The binder, a helical miniprotein of 92 residues, covers a patch of helices and adjoining loops on a macro domain-containing protein from Clostridium sp.

Target: MTEMDLIMDEYLQEHFVNNPERSFKRYVEHRINDLIMSGEFEHPYNIYKRGNIDRRVHSKLKKVGDRYRPTKAIALAYCIALGLTEEEAEDLLYLAGYHFEDACLNDQIVKCCLEQQVYSASVVNTYIYRFSEVYGMKPTLVGSFPREA

Starting binder: MKEMIELIGKLSPLKAEALIDEMEDEMGGKVDEVLQFLKNVYEASNEEQKKIFKEKFPDVVYNFDEVDVKLSKEQEAALGELFLELLKKYAQ

Predicted structure:
């Protein structure tokens, strides 16, 4: 028990207390900063626009901070907005508590779009809508949120 | 107003975002009240000033149609002082 307390303290220092600053919020902010500082984008708005992410959505990320966990639909919208590869998108989804599911049609459509570098939520959502109808499944659009419930 | 717009014009895009983020944080996450204040500033601006405002806060402008919140006199005064303070901080 005393030995386990020391083991636990050392483990938690390394994996929790001193764990890297990687959270969903930190990943998003780091990537946006890199895109602006590289000159690829002039304003963070130009990045958010790709994912149809408005001010109220990204303000919540900043307010909640390191514990921010969006819906999966919003997390996928961020993947598109940031121009992530499929592997990078897996990392970002993991930080929100999600993953791409093999049996999920929406996830397969998004993965294909990321692989083909389709970085527009509007375009991705047209594919989600079309192929959900083809396979007789209910679409879940990326970035969808109860604005239109 | 003239001093405010000159300071807005000095903001980098990252600093403009950081300013709004801090303003929202200082208001306890009352995003709509911050947006309404910024809408009021924008609507009081002339066309040249509006252009500068749109350049630095483009996503705020696009949200204005969705915002209709009543600000008390106390809220307007607090937001005005905060905005100018943050402009001086971030426009250096």
């Amino acid at each position: 028990m005393t030995e386990m307390d020391l083991i636990m303290d050392e483990y938690l220092q390394e994996h929790f207390v001193n764990n890297p600053e990687r959270s969903f919020k930190r990943y998003v902010e780091h990537r946006i900063n890199d895109l602006i500082m590289s000159g690829e984008f002039e304003h963070p708005y130009n990045i958010y626009k790709r994912g149809n992410i408005d001010r109220r959505v990204h303000s919540k990320l900043k307010k909640v901070g390191d514990r921010y966990r969006p819906t999966k639909a919003i997390a996928l919208a961020y993947c598109i907005a940031l121009g992530l590869t499929e592997e990078e998108a897996e990392d970002l989804l993991y930080l929100a508590g999600y993953h791409f599911e093999d049996a999920c049609l929406n996830d397969q459509i998004v993965k294909c779009c990321l692989e083909q570098q389709v970085y527009s939520a509007s375009v991705v959502n047209t594919y989600i809508y079309r192929f959900s109808e083809v396979y007789g499944m209910k679409p879940t659009l990326v970035g969808s949120f109860p604005r239109e419930a | 107003m003239k001093e405010m717009i000159e300071l807005i014009g000095k903001l980098s895009p990252l600093k403009a975002e950081a300013l709004i983020d801090e303003m929202e944080d200082e208001m306890g996450g009352k995003v709509d009240e911050v947006l309404q204040f910024l809408k009021n500033v924008y609507e009081a601006s002339n066309e040249e000033q509006k252009k500068i405002f749109k350049e630095k806060f483009p996503d705020v402008v696009y949200n204005f149609d969705e915002v209709d919140v009543k600000l008390s006199k106390e809220q307007e005064a607090a937001l005005g002082e905060l905005f100018l303070e943050l402009l001086k901080k971030y426009a250096q």

All structures and binding changes here are computed predictions, not observations. Each step makes substitutions in the incumbent, the best binder so far.

## Step 1

Rank E17→P + E55→I + E66→T + V67→A against the starting incumbent: which binds more strongly? The incumbent, by prediction. Binder E17, in helix 2, rests on target H43 and P44 and forms a salt bridge with R55, while binder E66 pairs with target R56. The variant has no reliable pose. Lost charges or a proline-distorted helix could be responsible, but no substitution is isolated.

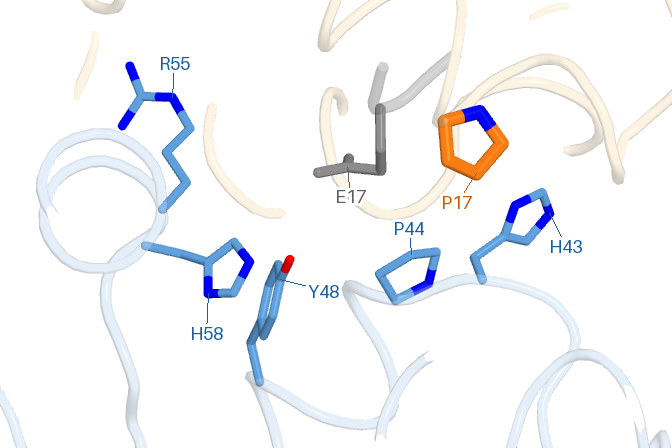
E17→P near target H43, P44 and R55, with the old side chain gray, the new one orange and target residues blue. Here and below, any dashes link polar atoms that lie close in one sampled model; a bond that most other predictions lack is treated as absent in the text.

## Step 2

What happens to binding with D32→L? It is predicted to fall. Binder D32, in helix 3, forms a salt bridge with target R56. Leucine cannot replace that pairing, which may be why the variant finds no convincing placement.

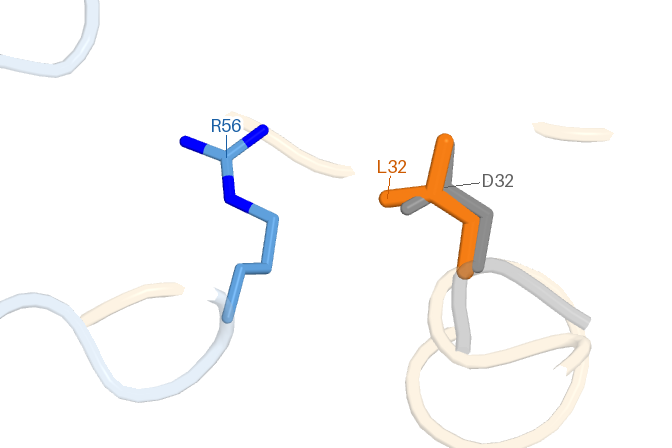
D32→L beside target R56.

## Step 3

Does P58→D make a better or a worse binder? A predicted worse one. Binder P58, in helix 5, lies against target H43 and Y45. The variant's pose is uncertain, but a charged carboxylate plausibly suits those rings less than proline does.

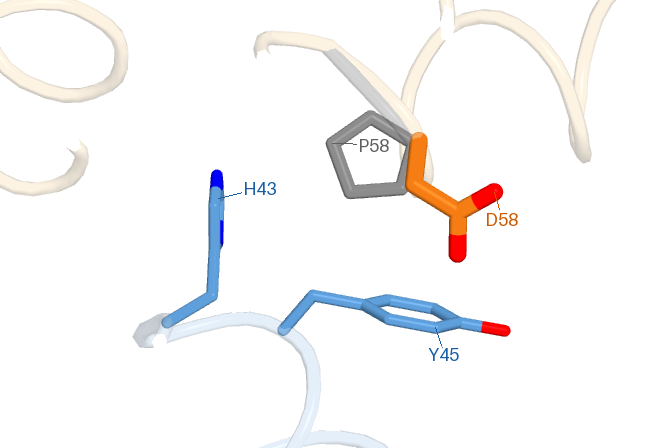
P58→D, laid onto the earlier pose, near target H43 and Y45.

## Step 4

Might L14→Q bind more poorly? Yes, poorer binding is expected. Binder L14, in helix 2, touches target I36. Polar glutamine probably weakens this hydrophobic contact, though there is no dependable pose to inspect.

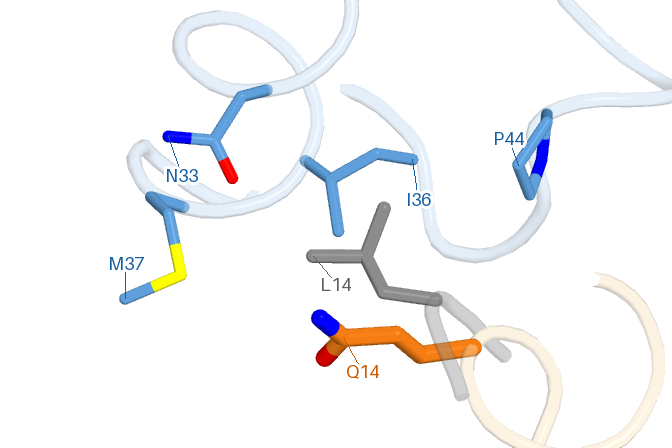
L14→Q near target I36 and P44.

## Step 5

Quick check on E17→F: gain, loss or wash? A predicted gain, making this the incumbent. Binder position 17 gives up its salt bridge with target R55, keeps H43 and P44, and reaches Y48 and H58. This ring-lined site seems to prefer an aromatic group to a charge. Binder L14 also meets target P44, and binder D21 adds hydrogen bonds to target H58 and K62.

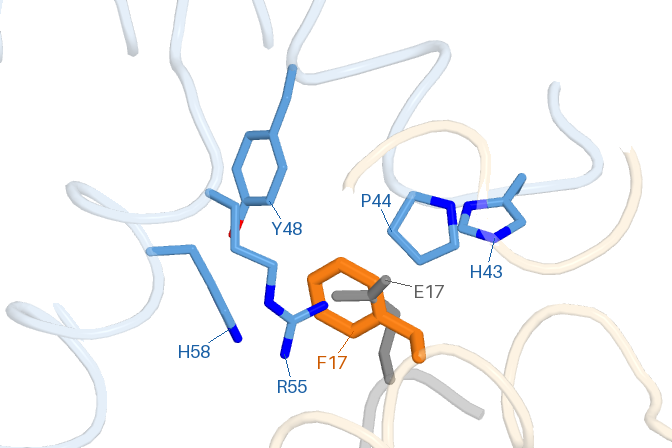
E17→F among target H43, P44, Y48, R55 and H58.

## Step 6

Which binds more strongly, D21→E or the incumbent? The incumbent, by a wide predicted margin. Binder D21, in helix 2, pairs with target R55 and K62 and hydrogen-bonds to H58. Glutamate keeps the charge, yet the variant cannot be placed reliably, suggesting that one extra methylene spoils the fit.

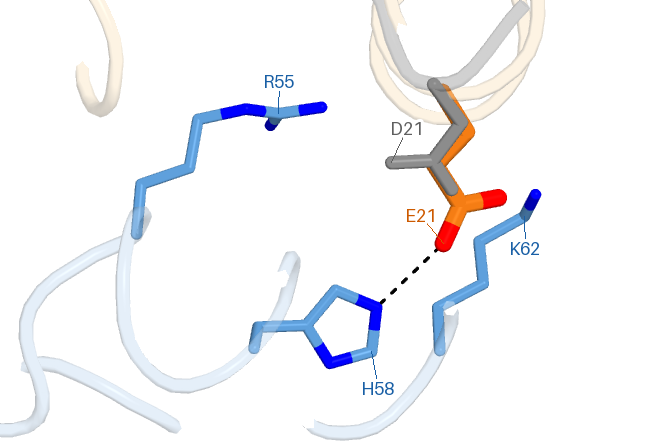
D21→E near target R55, H58 and K62.

## Step 7

How does binding respond to I20→H? It is predicted to rise, and the substitution stays. In binder helix 2, isoleucine only leans on target R55, whereas histidine also hydrogen-bonds to it, a likely source of the benefit. Binder V31, L35 and F64 gain contacts with target S59, R56 and D54 respectively, although binder D21 loses its backbone hydrogen bond with target K62.

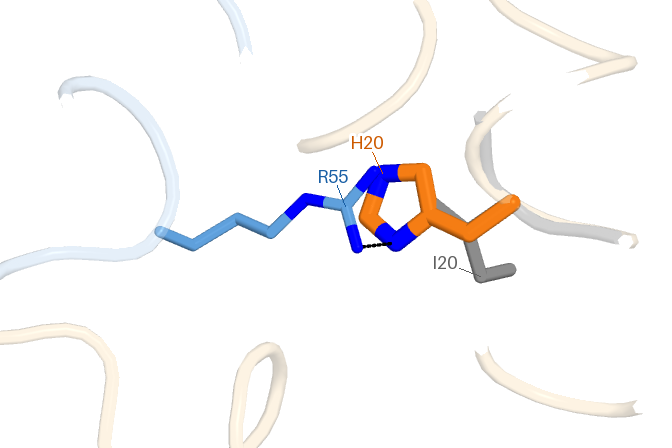
I20→H beside target R55.

## Step 8

Is the binder better or worse with L14→I + N63→S + A77→E? Better, as modelled, and all three carry forward. Binder I14 keeps target P44 but leaves I36, binder S63 loses asparagine's hydrogen bond to target D54, and binder position 77 makes no lasting contact either way. The backbone hydrogen bond between binder D21 and target K62 returns, but the contacts do not clearly explain the gain.

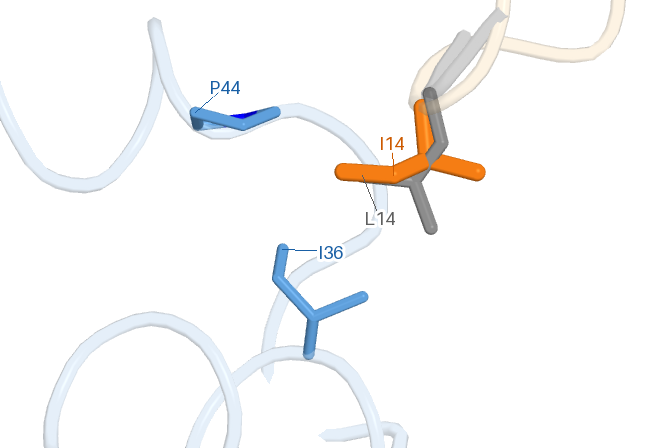
L14→I near target I36 and P44.

## Step 9

Might H20→M + E24→D + D32→P + E66→D weaken binding? Yes, much weaker binding is expected, with no trustworthy pose. Methionine cannot replicate binder H20's hydrogen bond to target R55. Aspartate shortens binder E24, which reaches target R55, S59 and K62. Proline removes binder D32's salt bridge, currently with target R147, and may disturb helix 3. Any of these could contribute.

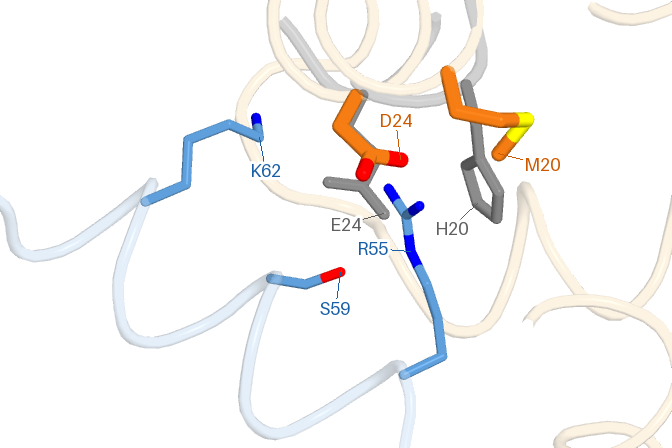
E24→D and H20→M, laid onto the earlier pose, near target R55, S59 and K62.

## Step 10

Is P58→E a gain, a loss or a wash? A large predicted loss. Binder E58 forms a salt bridge with target K49 but abandons proline's contacts with H43 and Y45. Despite some new contacts elsewhere, binder P13, I14 and D32 lose target E42, P44 and R147 respectively. Together with P58→D, this suggests that proline's fit matters more here than an acidic charge.

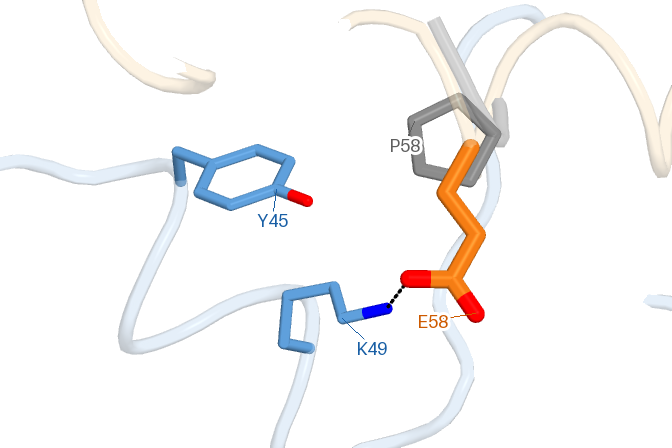
P58→E near target Y45 and K49, with the old binder laid onto the new pose.

## Step 11

Rank H20→K + Y62→N + V67→I against the incumbent: which is stronger? The incumbent is predicted to be far stronger, and the variant's placement is unresolved. Lysine at binder position 20 would bring positive charge beside target R55, while asparagine removes the binder Y62 ring that rests on target Y45. Both are plausible costs, though neither is tested alone.

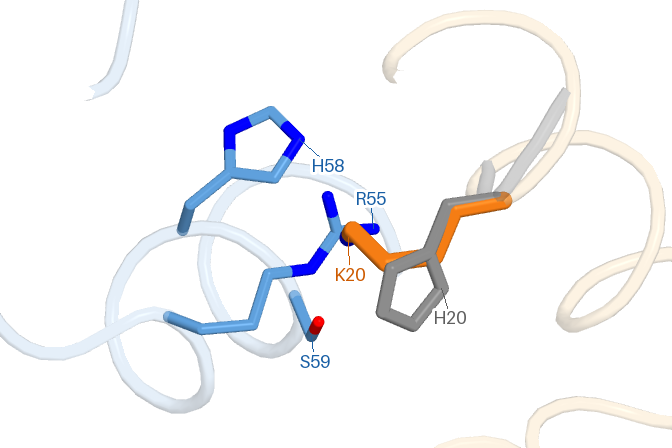
H20→K, laid onto the earlier pose, near target R55, H58 and S59.

## Step 12

What happens to binding with P13→N + F17→L + D32→V + K56→M? It is predicted to drop sharply, leaving no credible pose. Binder P13 had covered target E42 and H43, and binder K56 had a backbone hydrogen bond with H43. The variant also sheds the aromatic ring at binder position 17 and the acid facing target R147, so the damage may be shared.

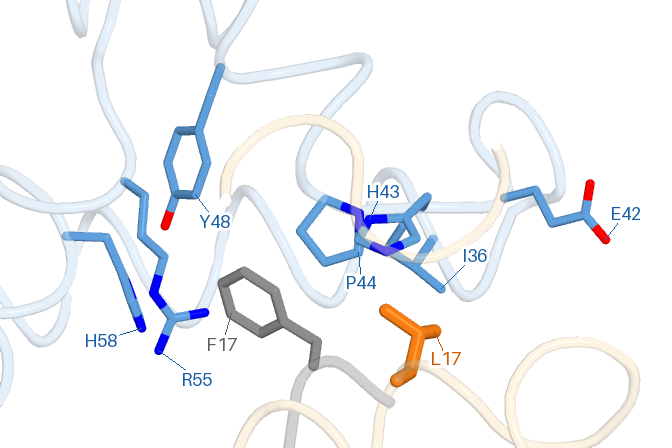
F17→L, laid onto the earlier pose, near target H43, P44, Y48 and H58.

## Step 13

Does E24→R give a better or a worse binder? A far worse one, by prediction. Binder E24, in helix 2, pairs with target R55 and K62 and hydrogen-bonds to S59. Reversing its charge presumably turns attraction into repulsion, and no settled pose emerges.

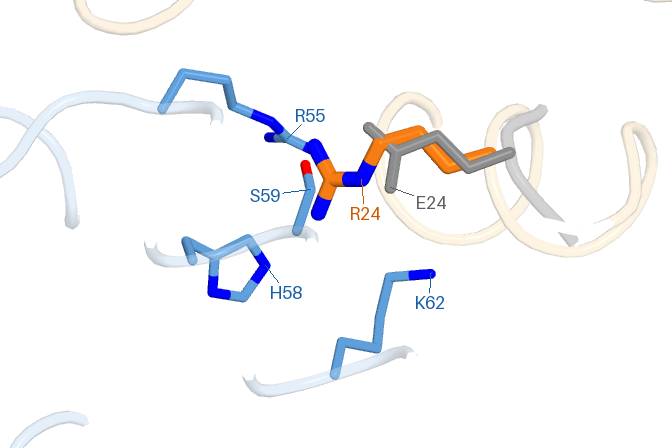
E24→R, laid onto the earlier pose, near target R55, S59 and K62.

## Step 14

Should F17→I + D25→E + F64→I + E66→S bind more poorly? Yes, far poorer binding is expected. Binder I17 keeps target H43 and P44 but no longer reaches Y48 or H58. In the binder's loop, I64 keeps target D54 but loses S144, F145 and P146. Binder E25 also drops aspartate's salt bridge with target K62. The smaller side chains at 17 and 64 cover less surface, which probably contributes.

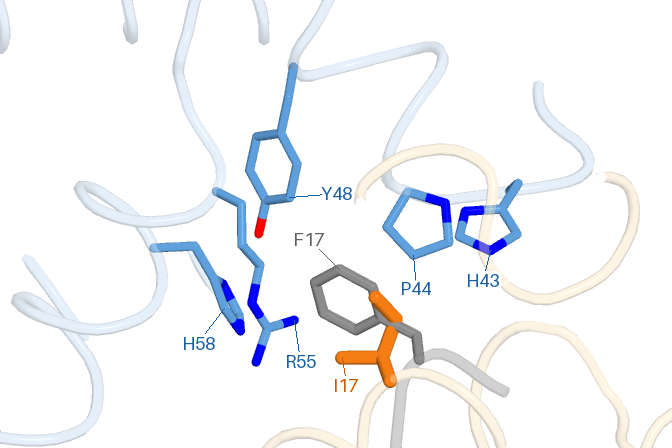
F17→I among target H43, P44, Y48 and H58.

## Step 15

Quick check on K15→Q + F17→W + A18→K + M23→L: gain, loss or wash? A predicted gain, and all four are kept. Binder W17 retains phenylalanine's contacts and adds target Y45 and R55, although binder D59 loses Y45. The other substituted helix 2 positions make no lasting target contact before or after. The larger ring is the likeliest explanation, but it is not tested alone.

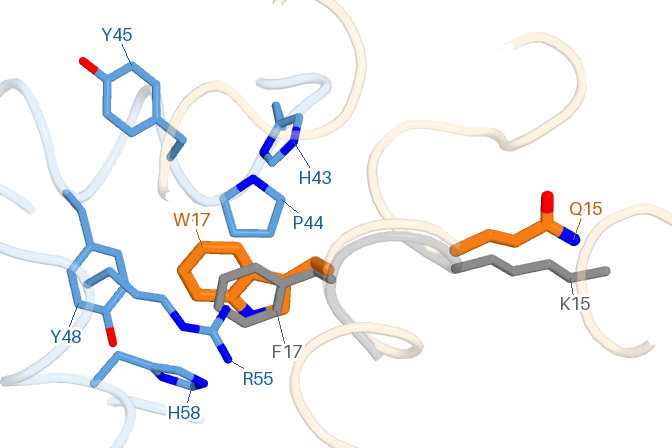
F17→W and K15→Q, shown with target H43, P44, Y45, Y48, R55 and H58.

## What the target wants

The best design carries L14→I + K15→Q + E17→W + A18→K + I20→H + M23→L + N63→S + A77→E. It is predicted to bind far better than the start, with a confidently modelled interface.

Final binder: MKEMIELIGKLSPIQAWKLHDELEDEMGGKVDEVLQFLKNVYEASNEEQKKIFKEKFPDVVYSFDEVDVKLSKEQEEALGELFLELLKKYAQ

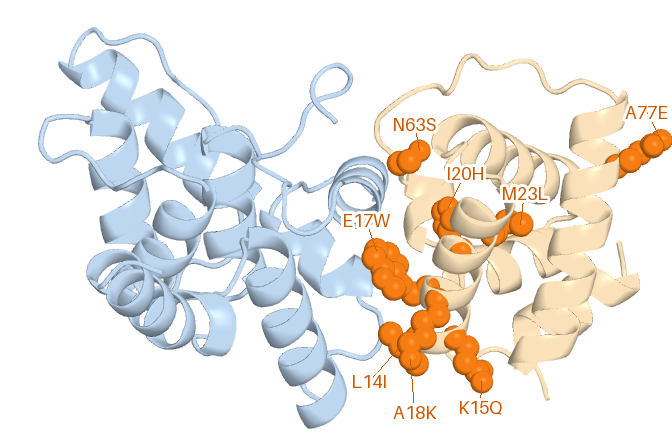
The final complex, with the target pale blue, the binder pale orange and side chains that differ from the start as orange spheres.

The predictions favor a large aromatic side chain at binder position 17, set among target H43, P44, Y45, Y48, R55 and H58. Around it, they favor a nonpolar residue at 14, proline at 58 and histidine at 20, which both touches and hydrogen-bonds to target R55. Binder Y62 and F64 extend the aromatic coverage, though they were changed only in combinations.

Target R55, R56 and K62 call for well-placed acids on the binder: aspartate at 21, glutamate at 24 and aspartate at 32. The predictions argue against lengthening D21, reversing the charge of E24, making D32 hydrophobic, putting glutamine at 14 or placing an acid at 58.